A design review of a minibinder for a cyanobacterial COQ10 START domain protein

The surface that the binder covers is made of loops and an adjoining helix, with exposed hydrophobic side chains set among polar and positively charged ones. It belongs to the target, a coenzyme Q-binding protein COQ10 START domain-containing protein from Cyanophyceae. The binder is a helical minibinder of 85 residues. Nothing here is measured in a laboratory: every structure and every outcome is computed.

Target sequence: MMVQSSSWRQPNNRPGAKAAPTHRPVEISTEQGQGRQRRILASVEIPRPVEQVWHVLTDYEHLADFIPNLARSRQLPHPHGGIRLEQLGTQCFLSIKFCARVVLDMRELFPQELRFSMVEGDFKEFWGAWRLHPLSQADGTGTRLDYELMVLPLATMPIPLIEQHLCRNLRQNLLAICDRTLVCFDPPS

Starting binder sequence: MSELKEIFSEISEDEFKAVLKKYPKGALKKKDIEKVAKKLFKKIDDEAKSPKEVKEVFKSTYKEADEKEQAVILLIAEELRDLLQ

A model of the two together, with the target as the first chain:
Amino acid sequence: MMVQSSSWRQPNNRPGAKAAPTHRPVEISTEQGQGRQRRILASVEIPRPVEQVWHVLTDYEHLADFIPNLARSRQLPHPHGGIRLEQLGTQCFLSIKFCARVVLDMRELFPQELRFSMVEGDFKEFWGAWRLHPLSQADGTGTRLDYELMVLPLATMPIPLIEQHLCRNLRQNLLAICDRTLVCFDPPS
Amino acid sequence: MSELKEIFSEISEDEFKAVLKKYPKGALKKKDIEKVAKKLFKKIDDEAKSPKEVKEVFKSTYKEADEKEQAVILLIAEELRDLLQ
């Protein structure tokens, strides 16, 4: 029985809450690129195999069920047979949206890397990757989930606010991914 | 309103109430909010590199604004309070 195929479940079927999955907080850092370009790096450790984390990340049509700042995540037709997503944020700051809409092309290298690049959306540049690294732990396997984002905001978006907004959303998103993985794959005791 | 006092420490609570009473929620048009936000955000992008400096731009812009723009600045600060600390 493959952990990837046989243990994945719809999350609304999970009984009872487990102990907090975020004993290690999300690590986030930013680096300045050229001009207004920023590189954002984030990392979290999840006490589950990489295949389980991968299934959570690639359940594209259900990401909005558990990602708190995501109103919609939907696959679109791709002109060349690839994976294209439309993602809409839930936050509208006084009709001024910081990450309201992106259309992303995804490239999957199961189970190690999920690349994305923006085809269109509310940024000048938006691309990067999720990277999954297996960890050995005393009581089982784990995953270090790394996220890298290169972003160039629109000229009307102040860098200090957009950077803090993206980092806050990213922290919430990584914690939600950890929680979802534990709920979807956590065996009953 | 206590989060706004953290940002605008030199503005009295009575002044806050007077500005917000004159321009309650819904009295401010979308275009007025966008105009003030565009100006404010450009000033932030030009002048601030830290949350403390962002707060200073909010304060200085408020002091120079008319009552309607002051109400918009307070509305923006309330909506962004988590980002302003």

At the start, the binder's third helix runs along target Leu94 to Ile96 and reaches the segment from Pro158 to Leu161. Its fifth helix meets target Phe93, Leu94, Gln164, His165 and Arg168. Each variant carries substitutions in the binder and is compared with the parent, meaning the best design up to that point.

Against the starting parent, F41I with E79V likely loses on binding. In the parent, binder Phe41 in the third helix lies among target Ile96, Phe98, Pro158 and Leu161, and binder Glu79 in the fifth helix rests against target Leu94. The variant has no reliable pose, so its contacts are unknown. Isoleucine may be too small to fill the space of the ring, and both new residues are beta-branched, which helices tend to disfavor. Either could be responsible, and neither is kept.

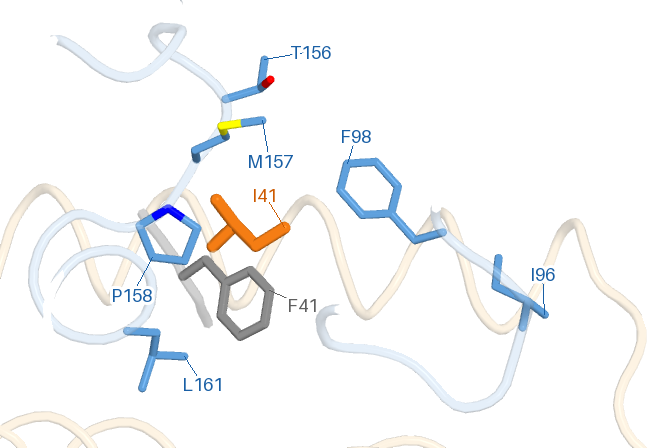
The F41I site with target Ile96, Phe98, Pro158 and Leu161, with the old side chain gray, the new one orange and target residues blue, as in all close-ups. Each close-up shows one of several predicted models, with close polar atoms joined by dashes; the text goes by what most predictions agree on, which may be fewer bonds.

Pairing F16K with D45Y is a predicted setback. Binder Phe16, in the second helix, has no consistent contact with the target. Binder Asp45, in the third, forms a salt bridge with target Arg36, lies against Pro158 and hydrogen-bonds to the Ile159 backbone. The variant cannot be placed with confidence. A bulky tyrosine may fit this polar site poorly, or replacing Phe16 with a charge may unsettle the binder's own fold. The parent stays.

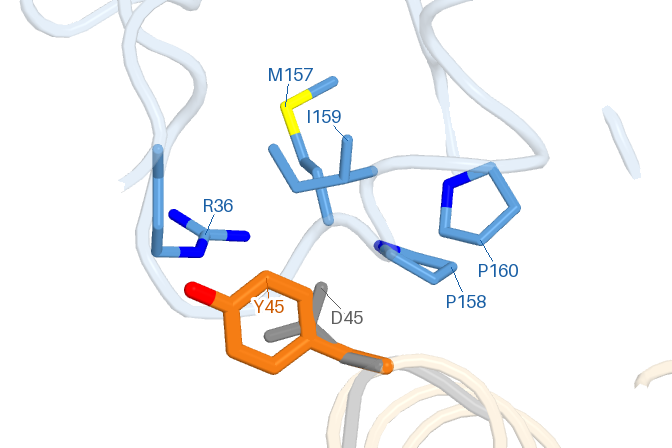
The D45Y site, with the variant laid onto the parent's pose, beside target Arg36, Pro158 and Ile159.

The P51I variant is predicted to associate far more readily than the parent. Binder Pro51, in the fourth helix, only grazes target Gln164, whereas isoleucine packs against it. Elsewhere, binder Ile33 loses contact with target Leu94. As the sole substitution, P51I earns the credit, plausibly because a larger hydrophobic side chain reaches a surface that proline leaves mostly uncovered. This variant becomes the parent.

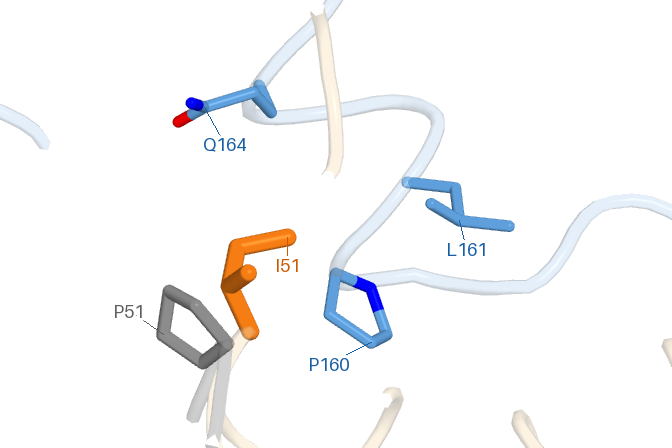
The P51I site with target Pro160, Leu161 and Gln164.

Against this parent, F41Y with V54Y likely loses on binding by a wide margin. In the parent, binder Phe41 occupies its hydrophobic cluster, and Val54 in the fourth helix sits on target Pro160. No dependable pose emerges for the variant. A hydroxyl at 41 may be hard to accommodate among nonpolar groups, and a large ring at 54 may crowd a site that valine fits. Both are dropped.

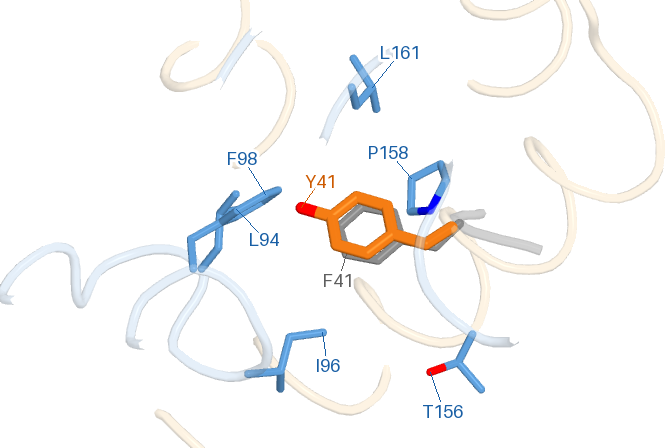
The F41Y site with target Ile96, Phe98, Pro158 and Leu161.

D45N with L83I is a predicted improvement. Binder Asn45 trades the salt bridge with target Arg36 for a hydrogen bond, and bonds to the backbone of Met157 as well as Ile159. An amide can both donate and accept hydrogen bonds, which may suit an exposed loop backbone. In the fifth helix, binder Ile83 gives up the backbone hydrogen bond that Leu83 makes to target Gln164, but still packs on Gln164 and His165 and adds Phe98 and Leu161. Binder Phe41 meanwhile loses Leu161. Either substitution could supply the gain, and both pass into the new parent.

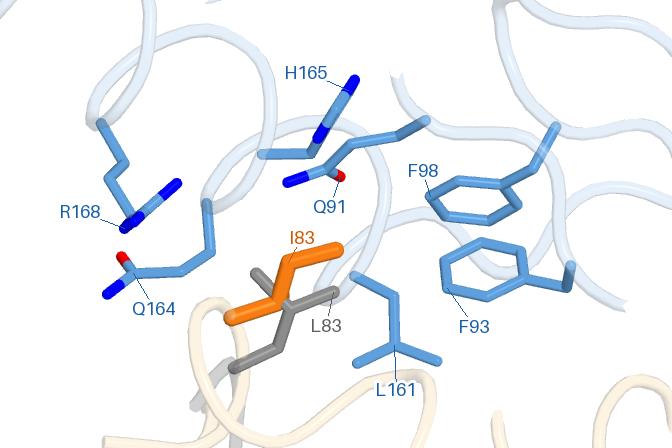
The L83I site with target Phe98, Leu161, Gln164 and His165.

The variant with K30N and I51K is predicted to associate far less readily than the parent. Binder Lys30, in the third helix, lies against target Ser95 in the parent, and binder Ile51 against Gln164. The variant's pose is too uncertain to read. Given the effect of P51I alone, exchanging that isoleucine for a charged residue is the natural suspect, though K30N may contribute. Neither is carried forward.

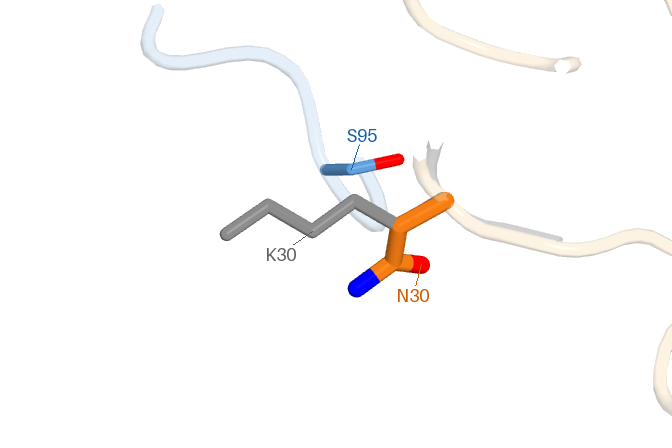
The K30N site, with the variant laid onto the parent's pose, beside target Ser95.

Against the same parent, K49E with I83M likely loses on binding. Binder position 49, in a loop, only brushes target Pro160 with either charge. Binder Met83 keeps target Leu161 and His165 but lets go of Phe98 and Gln164. Binder Leu84 picks up Leu161, while the links from binder Asn45 to target Arg36, Leu75 to Leu94 and Asp82 to Arg168 disappear. Flexible methionine may fill this site less well than compact isoleucine, although the charge reversal cannot be excluded. The parent is retained.

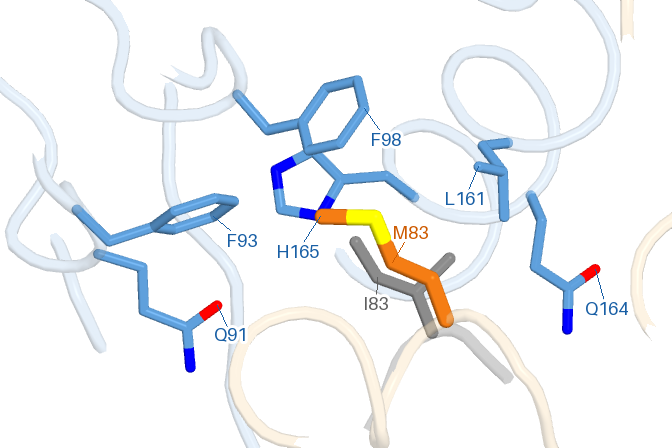
The I83M site with target Phe98, Leu161, Gln164 and His165.

I44F with Q85E is predicted to be a neutral change. In the third helix, binder Ile44 covers target Pro158 and Pro160, whereas Phe44 covers Pro158 and Leu161. Binder Phe41 regains Leu161, Ile51 adds Pro160, and Asn45 moves its backbone bonding from target Met157 and Ile159 to Thr156. The terminal binder residue, 85, hardly meets target Gln164 in either form. The ring seems to rearrange contacts without a net benefit, and the pair is not adopted.

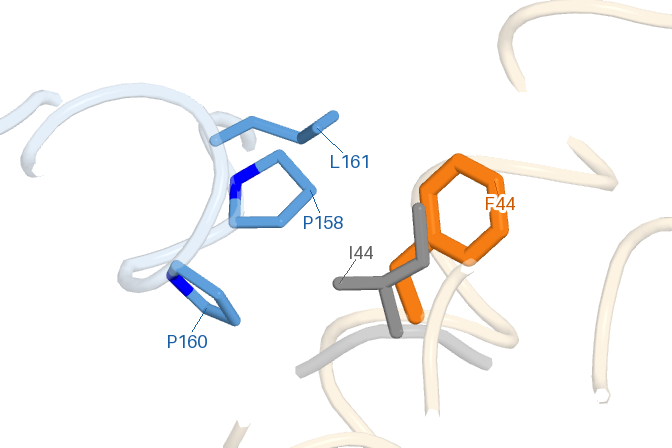
The I44F site with target Pro158, Pro160 and Leu161.

The E34N variant is expected to associate about as readily as the parent. Binder Glu34, in the third helix, lies against target Ser95, and asparagine keeps that contact while adding a hydrogen bond. The salt bridge from binder Asp82 to target Arg168 is lost. The changes may offset each other, or both may be worth little where water competes for polar groups. Glu34 remains.

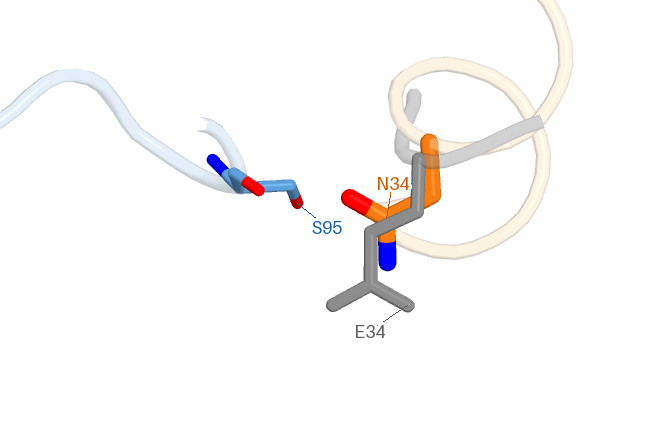
The E34N site with target Ser95.

Against the parent, E34D with A37R likely wins on binding. Binder Asp34 leaves target Ser95 and forms a salt bridge with Lys97. A turn along the helix, binder Arg37 packs on target Ile96 as alanine does, but brings a positive charge close to Lys97. Arginine's long aliphatic stem may cover Ile96 better, with the aspartate easing the repulsion. Binder Ile33 gains target Ser95 and Phe41 gains Met157 and Leu161, while Lys30 loses Ser95, Ile44 loses Pro160 and Asn45 loses its bond to Met157. The credit belongs to the pair, which is carried forward.

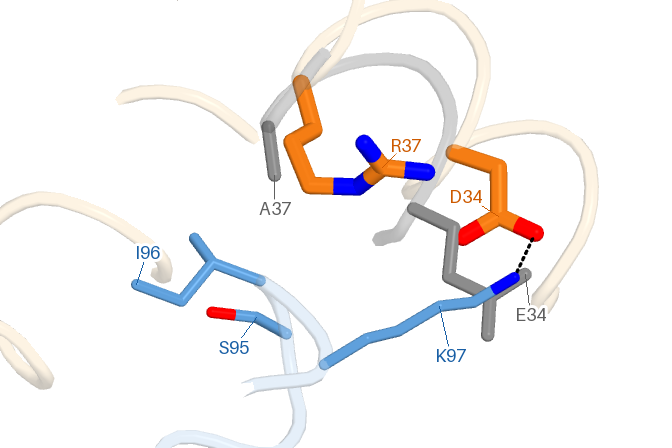
The A37R and E34D sites with target Ser95, Ile96 and Lys97.

F41Y with D82S is a predicted setback. Binder Tyr41 hydrogen-bonds to target Ser95 and keeps Ile96 and Pro158, but gives up Met157 and Leu161. Binder Arg37 shifts from target Ile96 to Ser95, and the bridge from binder Asp34 to target Lys97 breaks. In the fifth helix, binder Ser82 keeps the backbone hydrogen bond to target Arg168. The hydroxyl may draw the ring toward a polar partner at the cost of hydrophobic packing, which would fit the earlier F41Y variant too, though neither isolates it. The parent stays.

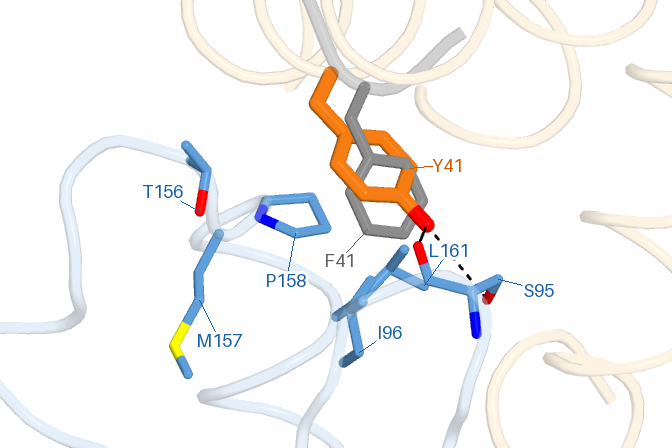
The F41Y site with target Ser95, Ile96, Met157, Pro158 and Leu161.

The variant with E79V and I83K is predicted to associate far less readily than the parent. Binder Glu79 by now packs on target Phe93 and Ser95, and hydrogen-bonds to Ser95 and the backbone of Leu94 and Ser95. Valine only packs on Phe93 and Leu94. Binder Lys83 bonds to target Gln91 and keeps His165, but abandons Phe93, Leu161 and Gln164. The bridge from binder Asp34 to target Lys97 also goes. A charge at the largely hydrophobic 83 site is a plausible cause, with valine possibly adding to it. Both are discarded.

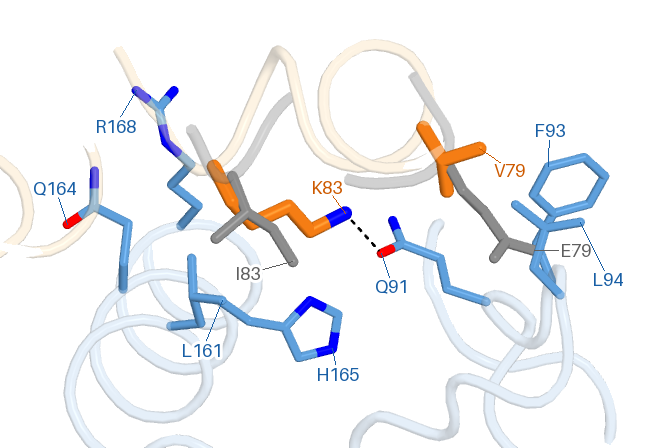
The I83K and E79V sites with target Gln91, Phe93, Leu94, Leu161, Gln164 and His165.

Against the parent, E79M likely ties on binding. Like valine, binder Met79 packs on target Phe93 and Leu94 without the glutamate's hydrogen bonds. Binder Asp82 gains a salt bridge to target Arg168, while Asp34 loses its bridge to Lys97 and Asn45 its bond to Thr156. The bonds from Glu79 thus look replaceable. This points toward Lys83 in the previous loss, although valine is shorter than methionine and need not behave alike. Glu79 is kept.

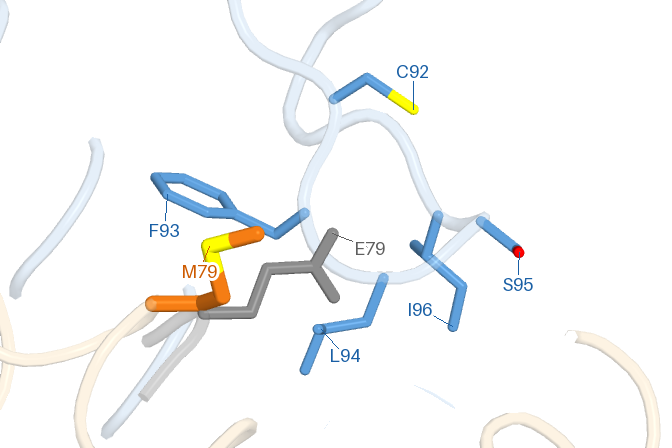
The E79M site with target Phe93, Leu94 and Ser95.

I44M with Q85N is a predicted improvement. Binder Ile44 touches only target Pro158 in this parent, and methionine extends to Leu161 as well. Binder Val54 also gains Leu161 and Leu80 gains Ile96, while Glu79 stops packing on Ser95. Binder position 85 has no lasting contact before or after, so Met44 is the likelier contributor. Phenylalanine also reaches Leu161 in an earlier parent without a gain, so methionine's flexibility may matter. Both substitutions enter the parent.

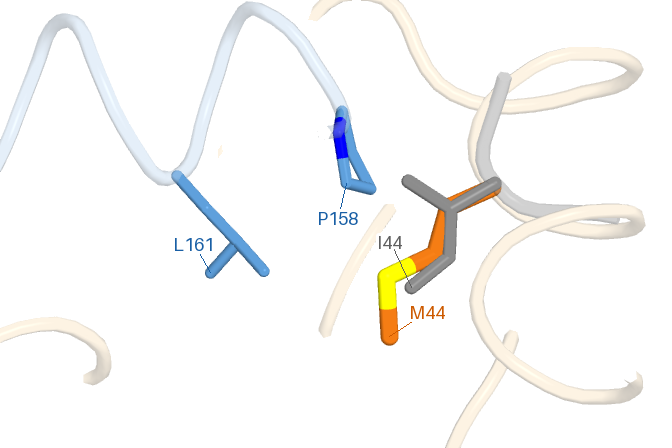
The I44M site with target Pro158 and Leu161.

The variant with S50N and S60K is expected to associate about as readily as the parent. Binder position 50, in a loop, only skims target Pro160 either way, and position 60 in the fourth helix makes no regular contact. Binder Val54 loses target Leu161. A tie is reasonable for polar exchanges at or beyond the rim, and neither is taken up.

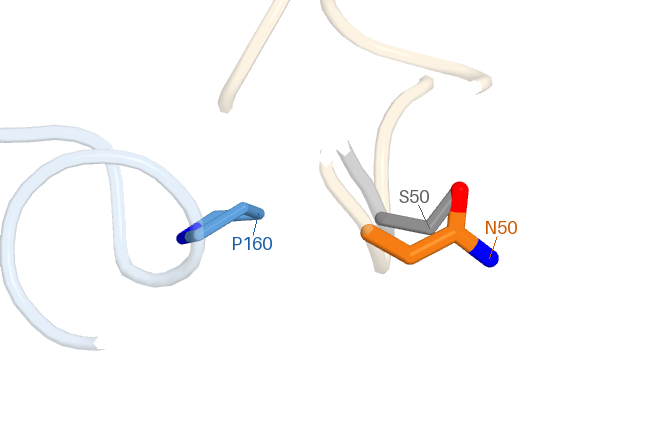
The S50N site with target Pro160.

Against the parent, K30E with D82I likely ties on binding. Binder Lys30 scarcely reaches target Lys97, whereas glutamate forms a salt bridge with it. Binder Asp82 just grazes target Gln91 and Arg168, whereas isoleucine packs on Phe93 and Arg168. Both look favorable, so the contacts do not explain the tie. The parent is unchanged.

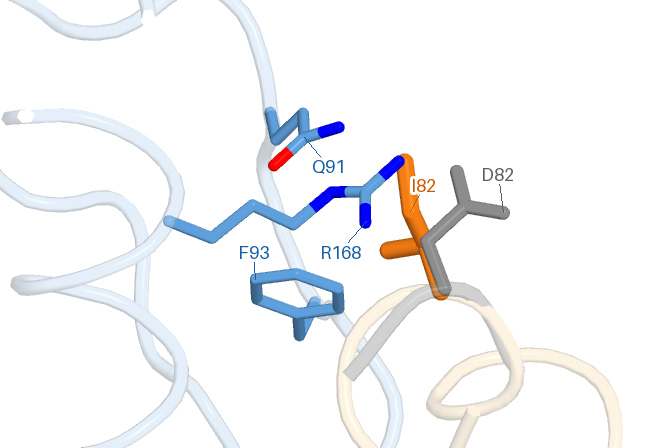
The D82I site with target Gln91, Phe93 and Arg168.

The best design overall is the I44M and Q85N variant, which also carries E34D, A37R, D45N, P51I and L83I. Its modelled interface is confident, and it is predicted to bind far better than the starting design.

Final binder sequence: MSELKEIFSEISEDEFKAVLKKYPKGALKKKDIDKVRKKLFKKMNDEAKSIKEVKEVFKSTYKEADEKEQAVILLIAEELRDILN

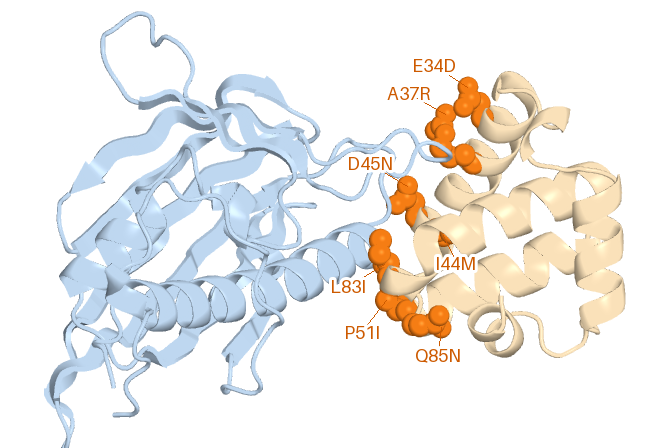
The whole final complex, with the target pale blue, the binder pale orange and side chains that differ from the start as orange spheres.

The predictions favor hydrophobic coverage centered on target Leu161 and extending to Phe93, Ile96, Pro158 and Pro160. On the binder, that means phenylalanine at 41, methionine at 44, valine at 54, leucine at 80, and isoleucine at 51 and 83, where both also meet target Gln164. Isoleucine at 51 has the firmest support, since its large gain comes from a single substitution. Around this core, the predictions favor binder Asn45 against the target's loop backbone and Asp34 together with Arg37 beside target Ile96 and Lys97. Position 79 accepts glutamate or methionine.

The predictions disfavor variants with lysine at binder 51 or 83, methionine at 83, isoleucine or tyrosine at 41, tyrosine at 45 or 54, or valine at 79, although each of these is seen only alongside another substitution. Extra hydrogen bonds and salt bridges at the rim bring no dependable predicted gain, and are best not sought at the expense of the hydrophobic packing.